# Minibinder variants against FliJ

The target is the flagellar export protein FliJ from Parvularculaceae.

Target sequence: MATPTEQLKELKKIAQIRFDKERHQLTAINEEIARLDQERKALKKQIKDISSGEQASPASLMNAYAYLDALTRKAELLDAERHEAYERTQAQREKIKTALASKIRVDGMDEA

Starting binder sequence: VAEAMAALEELEAEAEEEVEEGAGDPPDSPRSGRRRIKLEEVRMFKAWARRAIRSGGTSPATISSYIYSFVALVRSL

All structures and changes in binding described here are computed predictions, and none has been checked by experiment.

1. The first candidate, I37H with F70Y, is predicted to bind worse than the starting design, which remains the template. The mutations make a hydrophobic side chain more polar in each of binder helices 2 and 3. Neither design can be placed reliably on the target, so contacts cannot explain the loss.

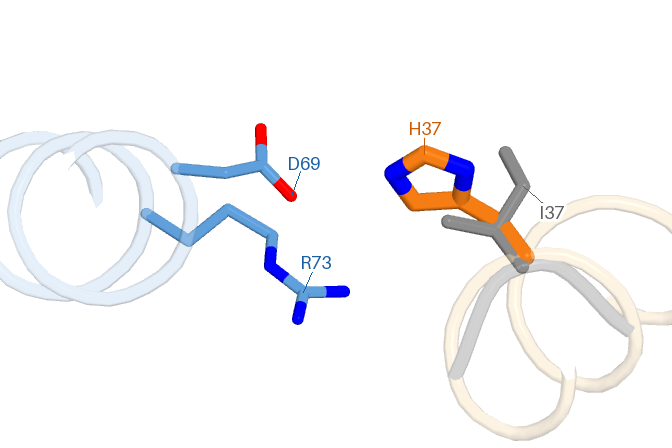
I37H near target D69 and R73, with the old binder laid onto the new pose (old side chain gray, new one orange, target residues blue). In every panel, a dashed line is a polar contact in that particular model; the text counts only contacts that most of the models share.

2. R34Q with K38A scores below the template. Both mutations remove a positive charge from helix 2, but the binding geometry is still uncertain and their effects cannot be separated.

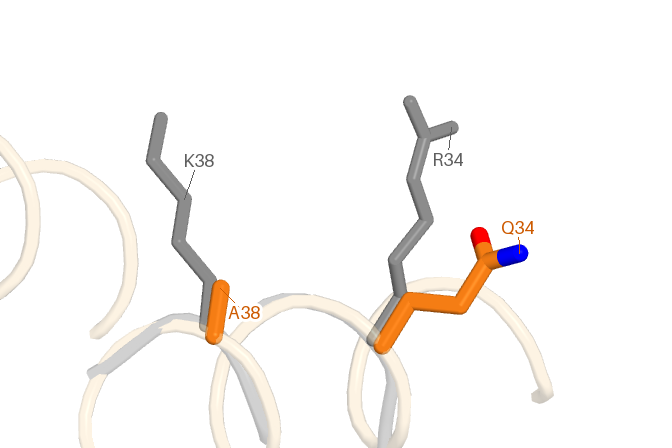
R34Q and K38A, with the old binder laid onto the new pose and no target residue near enough to draw.

3. Combining K38R with M44K gives a large predicted gain, and this candidate becomes the template. The binder now has a well-defined pose. Its R38 lies against target Y65 and hydrogen-bonds to it, while its K44 donates a hydrogen bond to the backbone of target S51, which a methionine side chain cannot do. Either mutation, or both, may help to position helix 2.

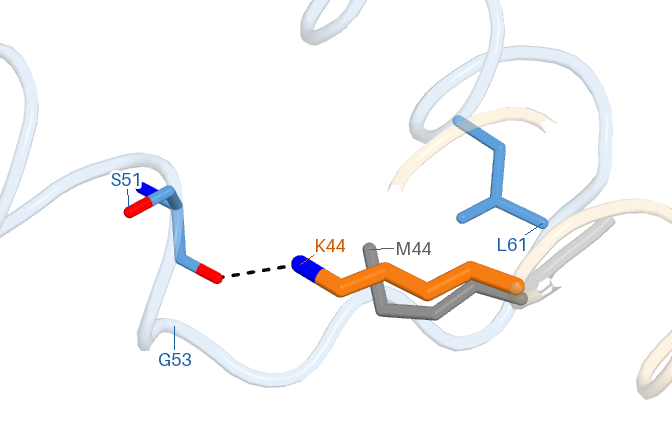
M44K with target S51, G53 and L61.

4. R34H with E41W is predicted to be harmless, with no gain, so the template stays. Binder R34 rests on target T72 and the like-charged R73; H34 keeps T72 and hydrogen-bonds to target D69. Binder E41 lies against target Y65 and L68, and the larger W41 also covers Q55, L61 and A64. Other contacts form nearby, but binder W48 leaves target L61 and binder F70 leaves target Y65, so gains and losses may cancel.

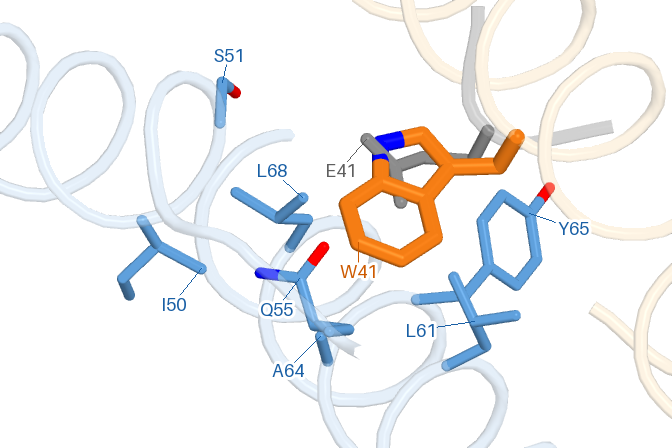
E41W with target Q55, L61, A64, Y65 and L68.

5. E41Y with V74I scores level with the template and is not kept. Binder Y41 hydrogen-bonds to target Q55 and covers L61, A64, Y65 and L68, while binder I74 meets target Y65 as the valine does. Binder W48 and F70 lose the same contacts as in candidate 4, suggesting that a ring at position 41 competes with them for surface.

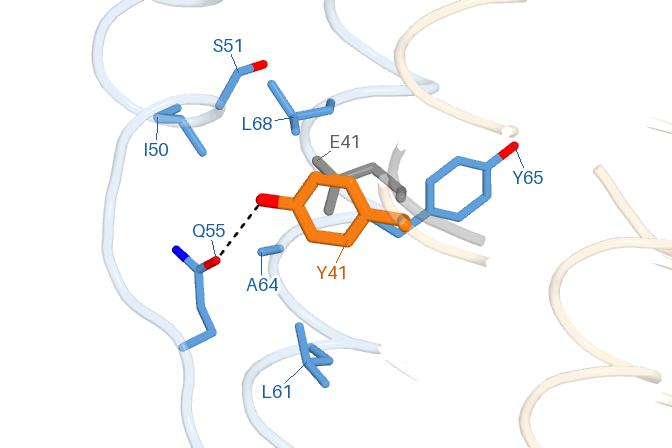
E41Y with target Q55, L61, A64, Y65 and L68.

6. R34E with R38P is predicted to impair binding severely. The template's arginines touch target T72, R73 and Y65, whereas this candidate has no dependable pose. Proline lacks the backbone NH needed within a helix and may distort helix 2, although the charge reversal could also contribute.

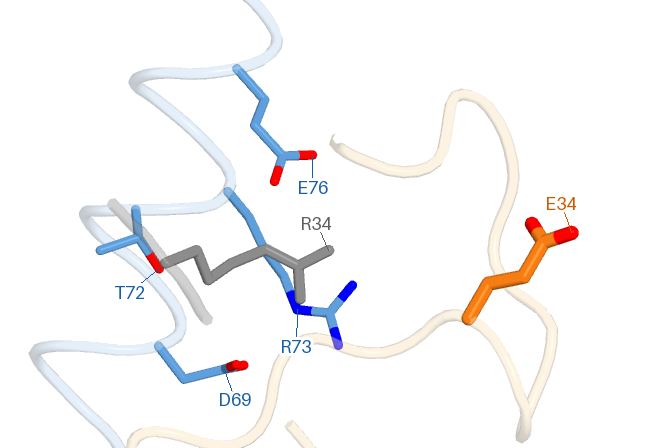
R34E with target D69, T72, R73 and E76, the candidate laid onto the template's pose.

7. R34Y alone leaves predicted binding about the same, and the template is unchanged. The tyrosine keeps target T72, exchanges the like-charged R73 for A75 and E76, and hydrogen-bonds to D79. Meanwhile binder P30 loses target A75 and E76, and binder R31 loses E76. The ring appears to take over surface that its neighbors already cover.

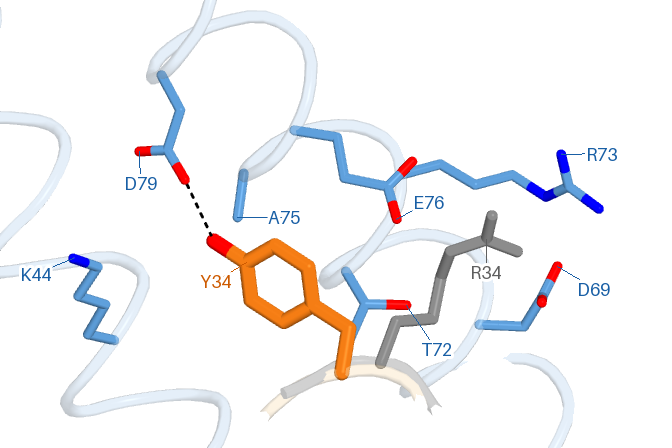
R34Y with target T72, R73, A75, E76 and D79.

8. F70W brings a large predicted loss. Both rings sit against target M62 and Y65, and the only contact lost is between binder R31 and target E76. The contacts do not explain a drop this large; the bulkier indole may simply fit the site poorly.

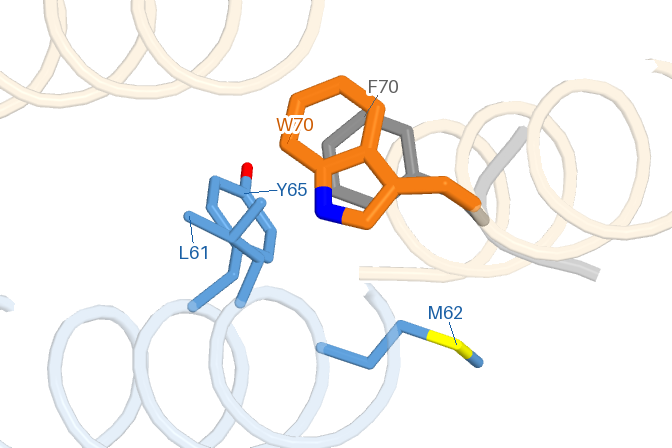
F70W with target L61, M62 and Y65.

9. P30A with L77P is predicted to improve binding, and both mutations enter the template. Binder A30 keeps the proline's packing against target A75 and E76 and adds a backbone hydrogen bond to D79, plausibly through its newly available NH. At the binder's C terminus, L77 touches target Y65, A66, D69 and R73, whereas P77 only grazes R73. Binder I37 also gains target I47, and binder R38 loses its hydrogen bond to target Y65. Neither mutation can be credited alone.

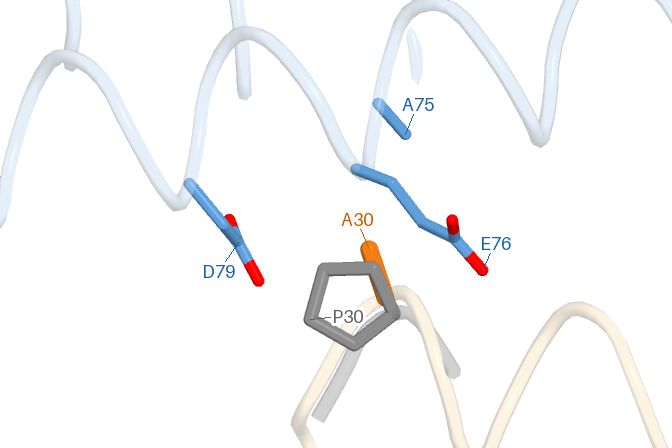
P30A with target A75, E76 and D79.

10. The reversion K44M is predicted to be harmful. Methionine gives up the hydrogen bond to the backbone of target S51 and only brushes L61, and binder I37 slips off target I47. This single mutation shows that the lysine contributes to the prediction in its own right, probably as a long hydrogen-bond donor.

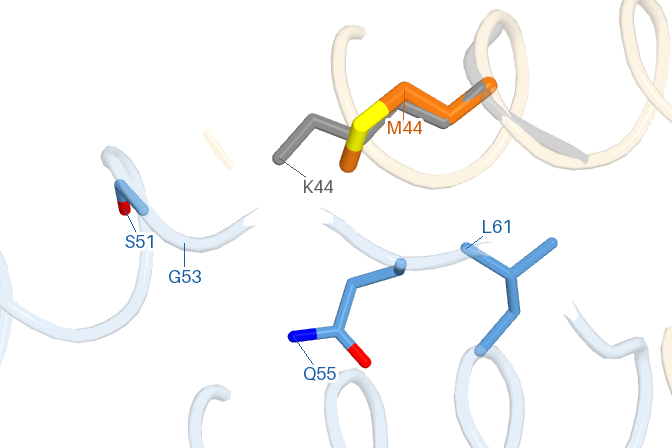
K44M with target S51, G53, Q55 and L61.

11. R38K with T62S is predicted to be neutral and is not carried forward. Arginine and lysine at binder position 38 both make only marginal contact with target Y65, and binder position 62 has no lasting contact in either form. Binder R34 gains a hydrogen bond to the backbone of target D69 and a salt bridge with E76, without evident benefit. Arginine itself therefore seems unnecessary at position 38 in this template.

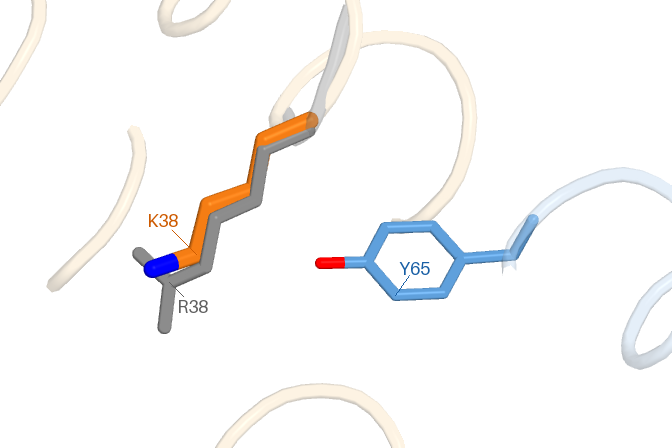
R38K with target Y65.

12. R38A with E41D scores far below the template, and the binder no longer settles into a reliable pose. Aspartate keeps the charge of E41 but is one methylene shorter, so it may fail to reach target Y65 and L68. Binder R38 has little contact to lose, yet alanine there also accompanies the loss in candidate 2, so either mutation could be responsible.

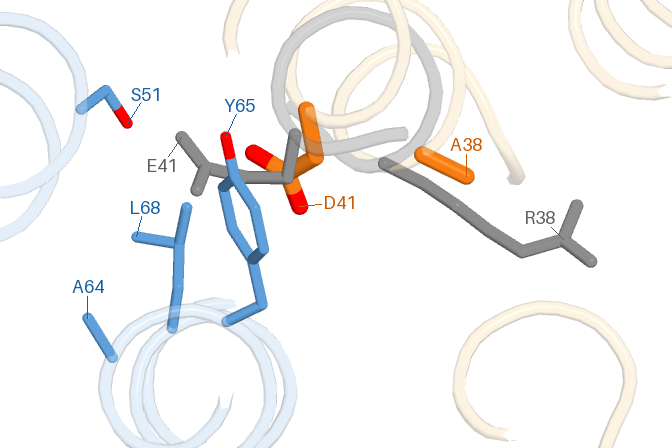
E41D and R38A with target S51, A64, Y65 and L68.

13. G33I is predicted to be helpful and joins the template. Glycine makes no consistent contact, whereas isoleucine reaches target K44, whose long aliphatic stem can accept hydrophobic packing. Binder R34 also gains a hydrogen bond to the backbone of target D69. Replacing a flexible glycine may steady helix 2 as well.

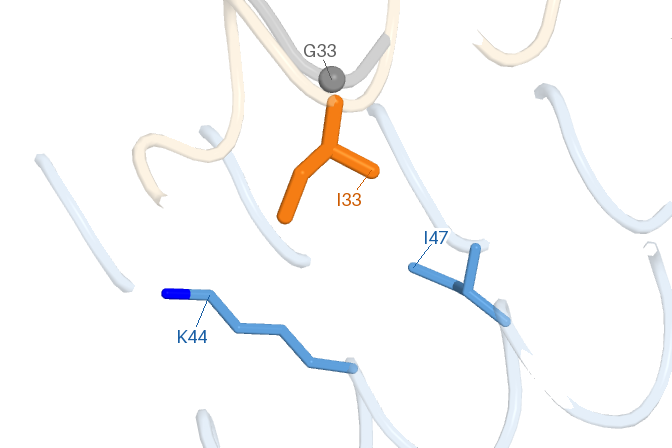
G33I with target K44 and I47.

14. With R31A, predicted binding is essentially unchanged, and the template keeps its arginine. Either side chain only skims target E76, so this position seems to contribute little. A salt bridge between binder R34 and target E76 again appears without a gain.

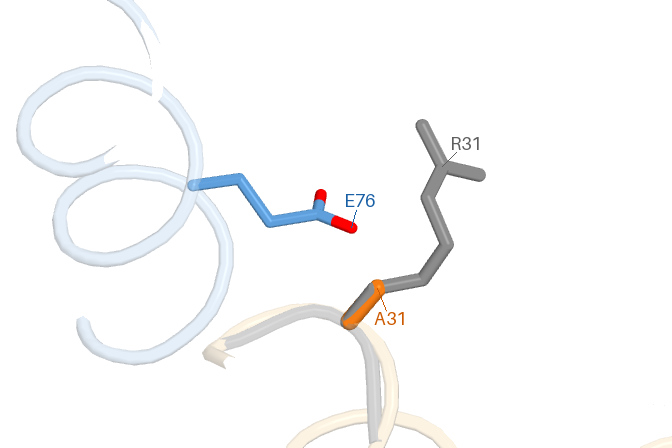
R31A with target E76.

15. A30E with I37L is a predicted loss. Binder E30 forms salt bridges with target R40 and K44 but lacks the alanine's backbone bond to D79, and binder D28 and I33 both lose hold of target K44. Binder I37 fits against target I47, L68 and T72, whereas L37 makes only glancing contact with I47, S51 and T72. The salt bridges apparently do not make up for what is lost at one or both sites.

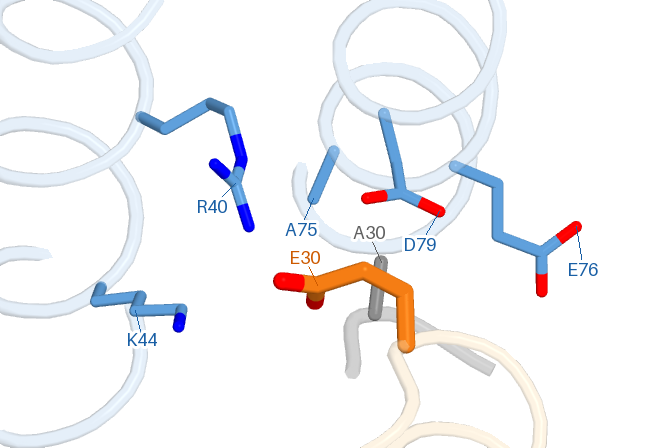
A30E with target R40, K44, A75, E76 and D79.

16. I37N on its own is predicted to bind worse than the template. The smaller, polar asparagine loses target L68 and scarcely reaches I47, S51 and T72. Together with the losses in the histidine and leucine candidates, this suggests that the patch favors both the hydrophobicity and the shape of isoleucine.

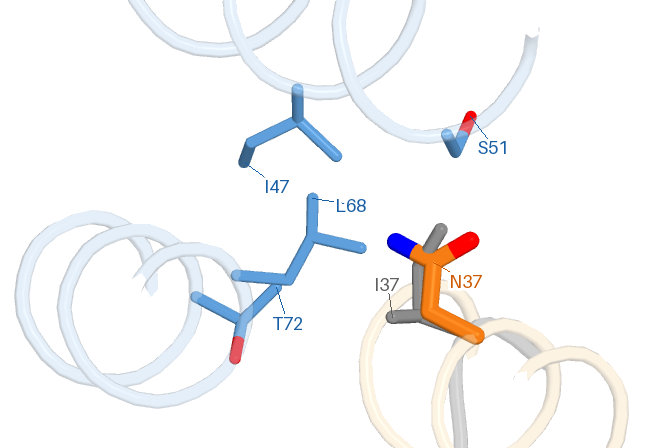
I37N with target I47, S51, L68 and T72.

17. E41V with L73H is predicted to be very harmful. Binder V41 keeps target Y65 but loses L68, and binder H73 puts a polar ring where leucine meets target M62 and Y65. Binder K44 gains hydrogen bonds to target G53 and Q55, but binder R34, W48 and F70 lose contacts with target D69, L61 and Y65, respectively. Shorter reach at 41, polarity at 73, or both may be the cause.

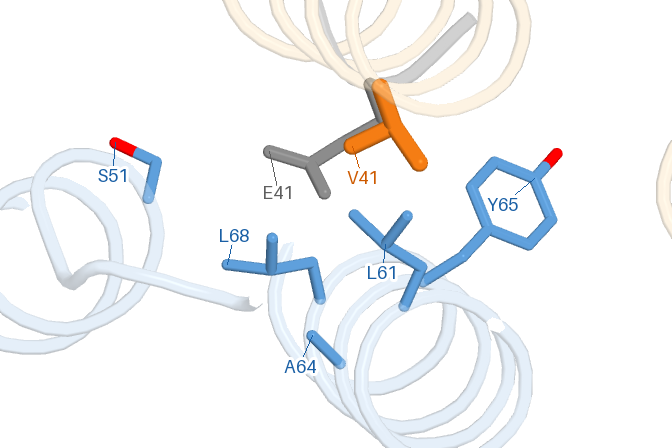
E41V with target S51, L61, A64, Y65 and L68.

The best design is candidate 13, which carries P30A, G33I, K38R, M44K and L77P. It is predicted to bind far better than the start, and its interface is modelled with confidence.

Final binder sequence: VAEAMAALEELEAEAEEEVEEGAGDPPDSARSIRRRIRLEEVRKFKAWARRAIRSGGTSPATISSYIYSFVALVRSP

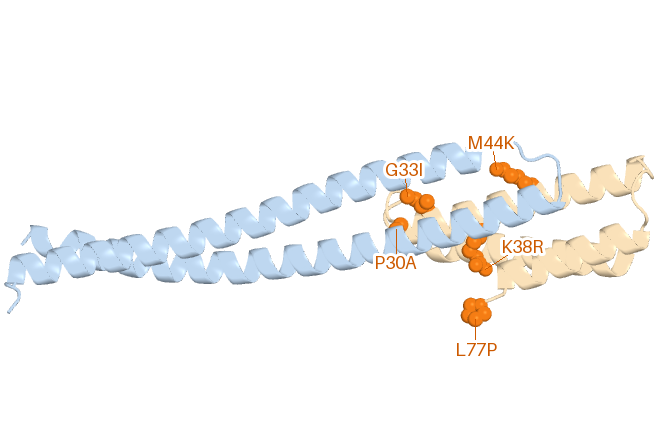
The final complex, with the target pale blue, the binder pale orange and the side chains that differ from the start as orange spheres.

Against FliJ, the predictions favor hydrophobic packing from binder helices 2 and 3. Binder F45 and W48 cover target P58 and L61, and binder Y66 covers target P58 and M62. Binder F70 and L73 share target M62 and Y65, with binder V74 also on Y65. Phenylalanine is preferred at 70, isoleucine appears tolerated at 74, and positions 45, 48 and 66 are untested.

Along binder helix 2, the predictions favor isoleucine at 33 against target K44, isoleucine at 37 against target I47, L68 and T72, and lysine at 44 to bond with the backbone of target S51. Binder position 41 seems to need enough length to span target Y65 and L68, as glutamate, tyrosine and tryptophan do. Alanine at 30 allows a backbone bond to target D79, though its predicted benefit is seen only together with L77P. Binder positions 31 and 34 are more permissive.

The single mutations argue against tryptophan at binder position 70, asparagine at 37 and methionine at 44. Less certainly, the paired ones argue against proline or alanine at 38, short side chains at 41 and histidine at 73. New rings or salt bridges that displace a neighbor's contacts bring no predicted gain.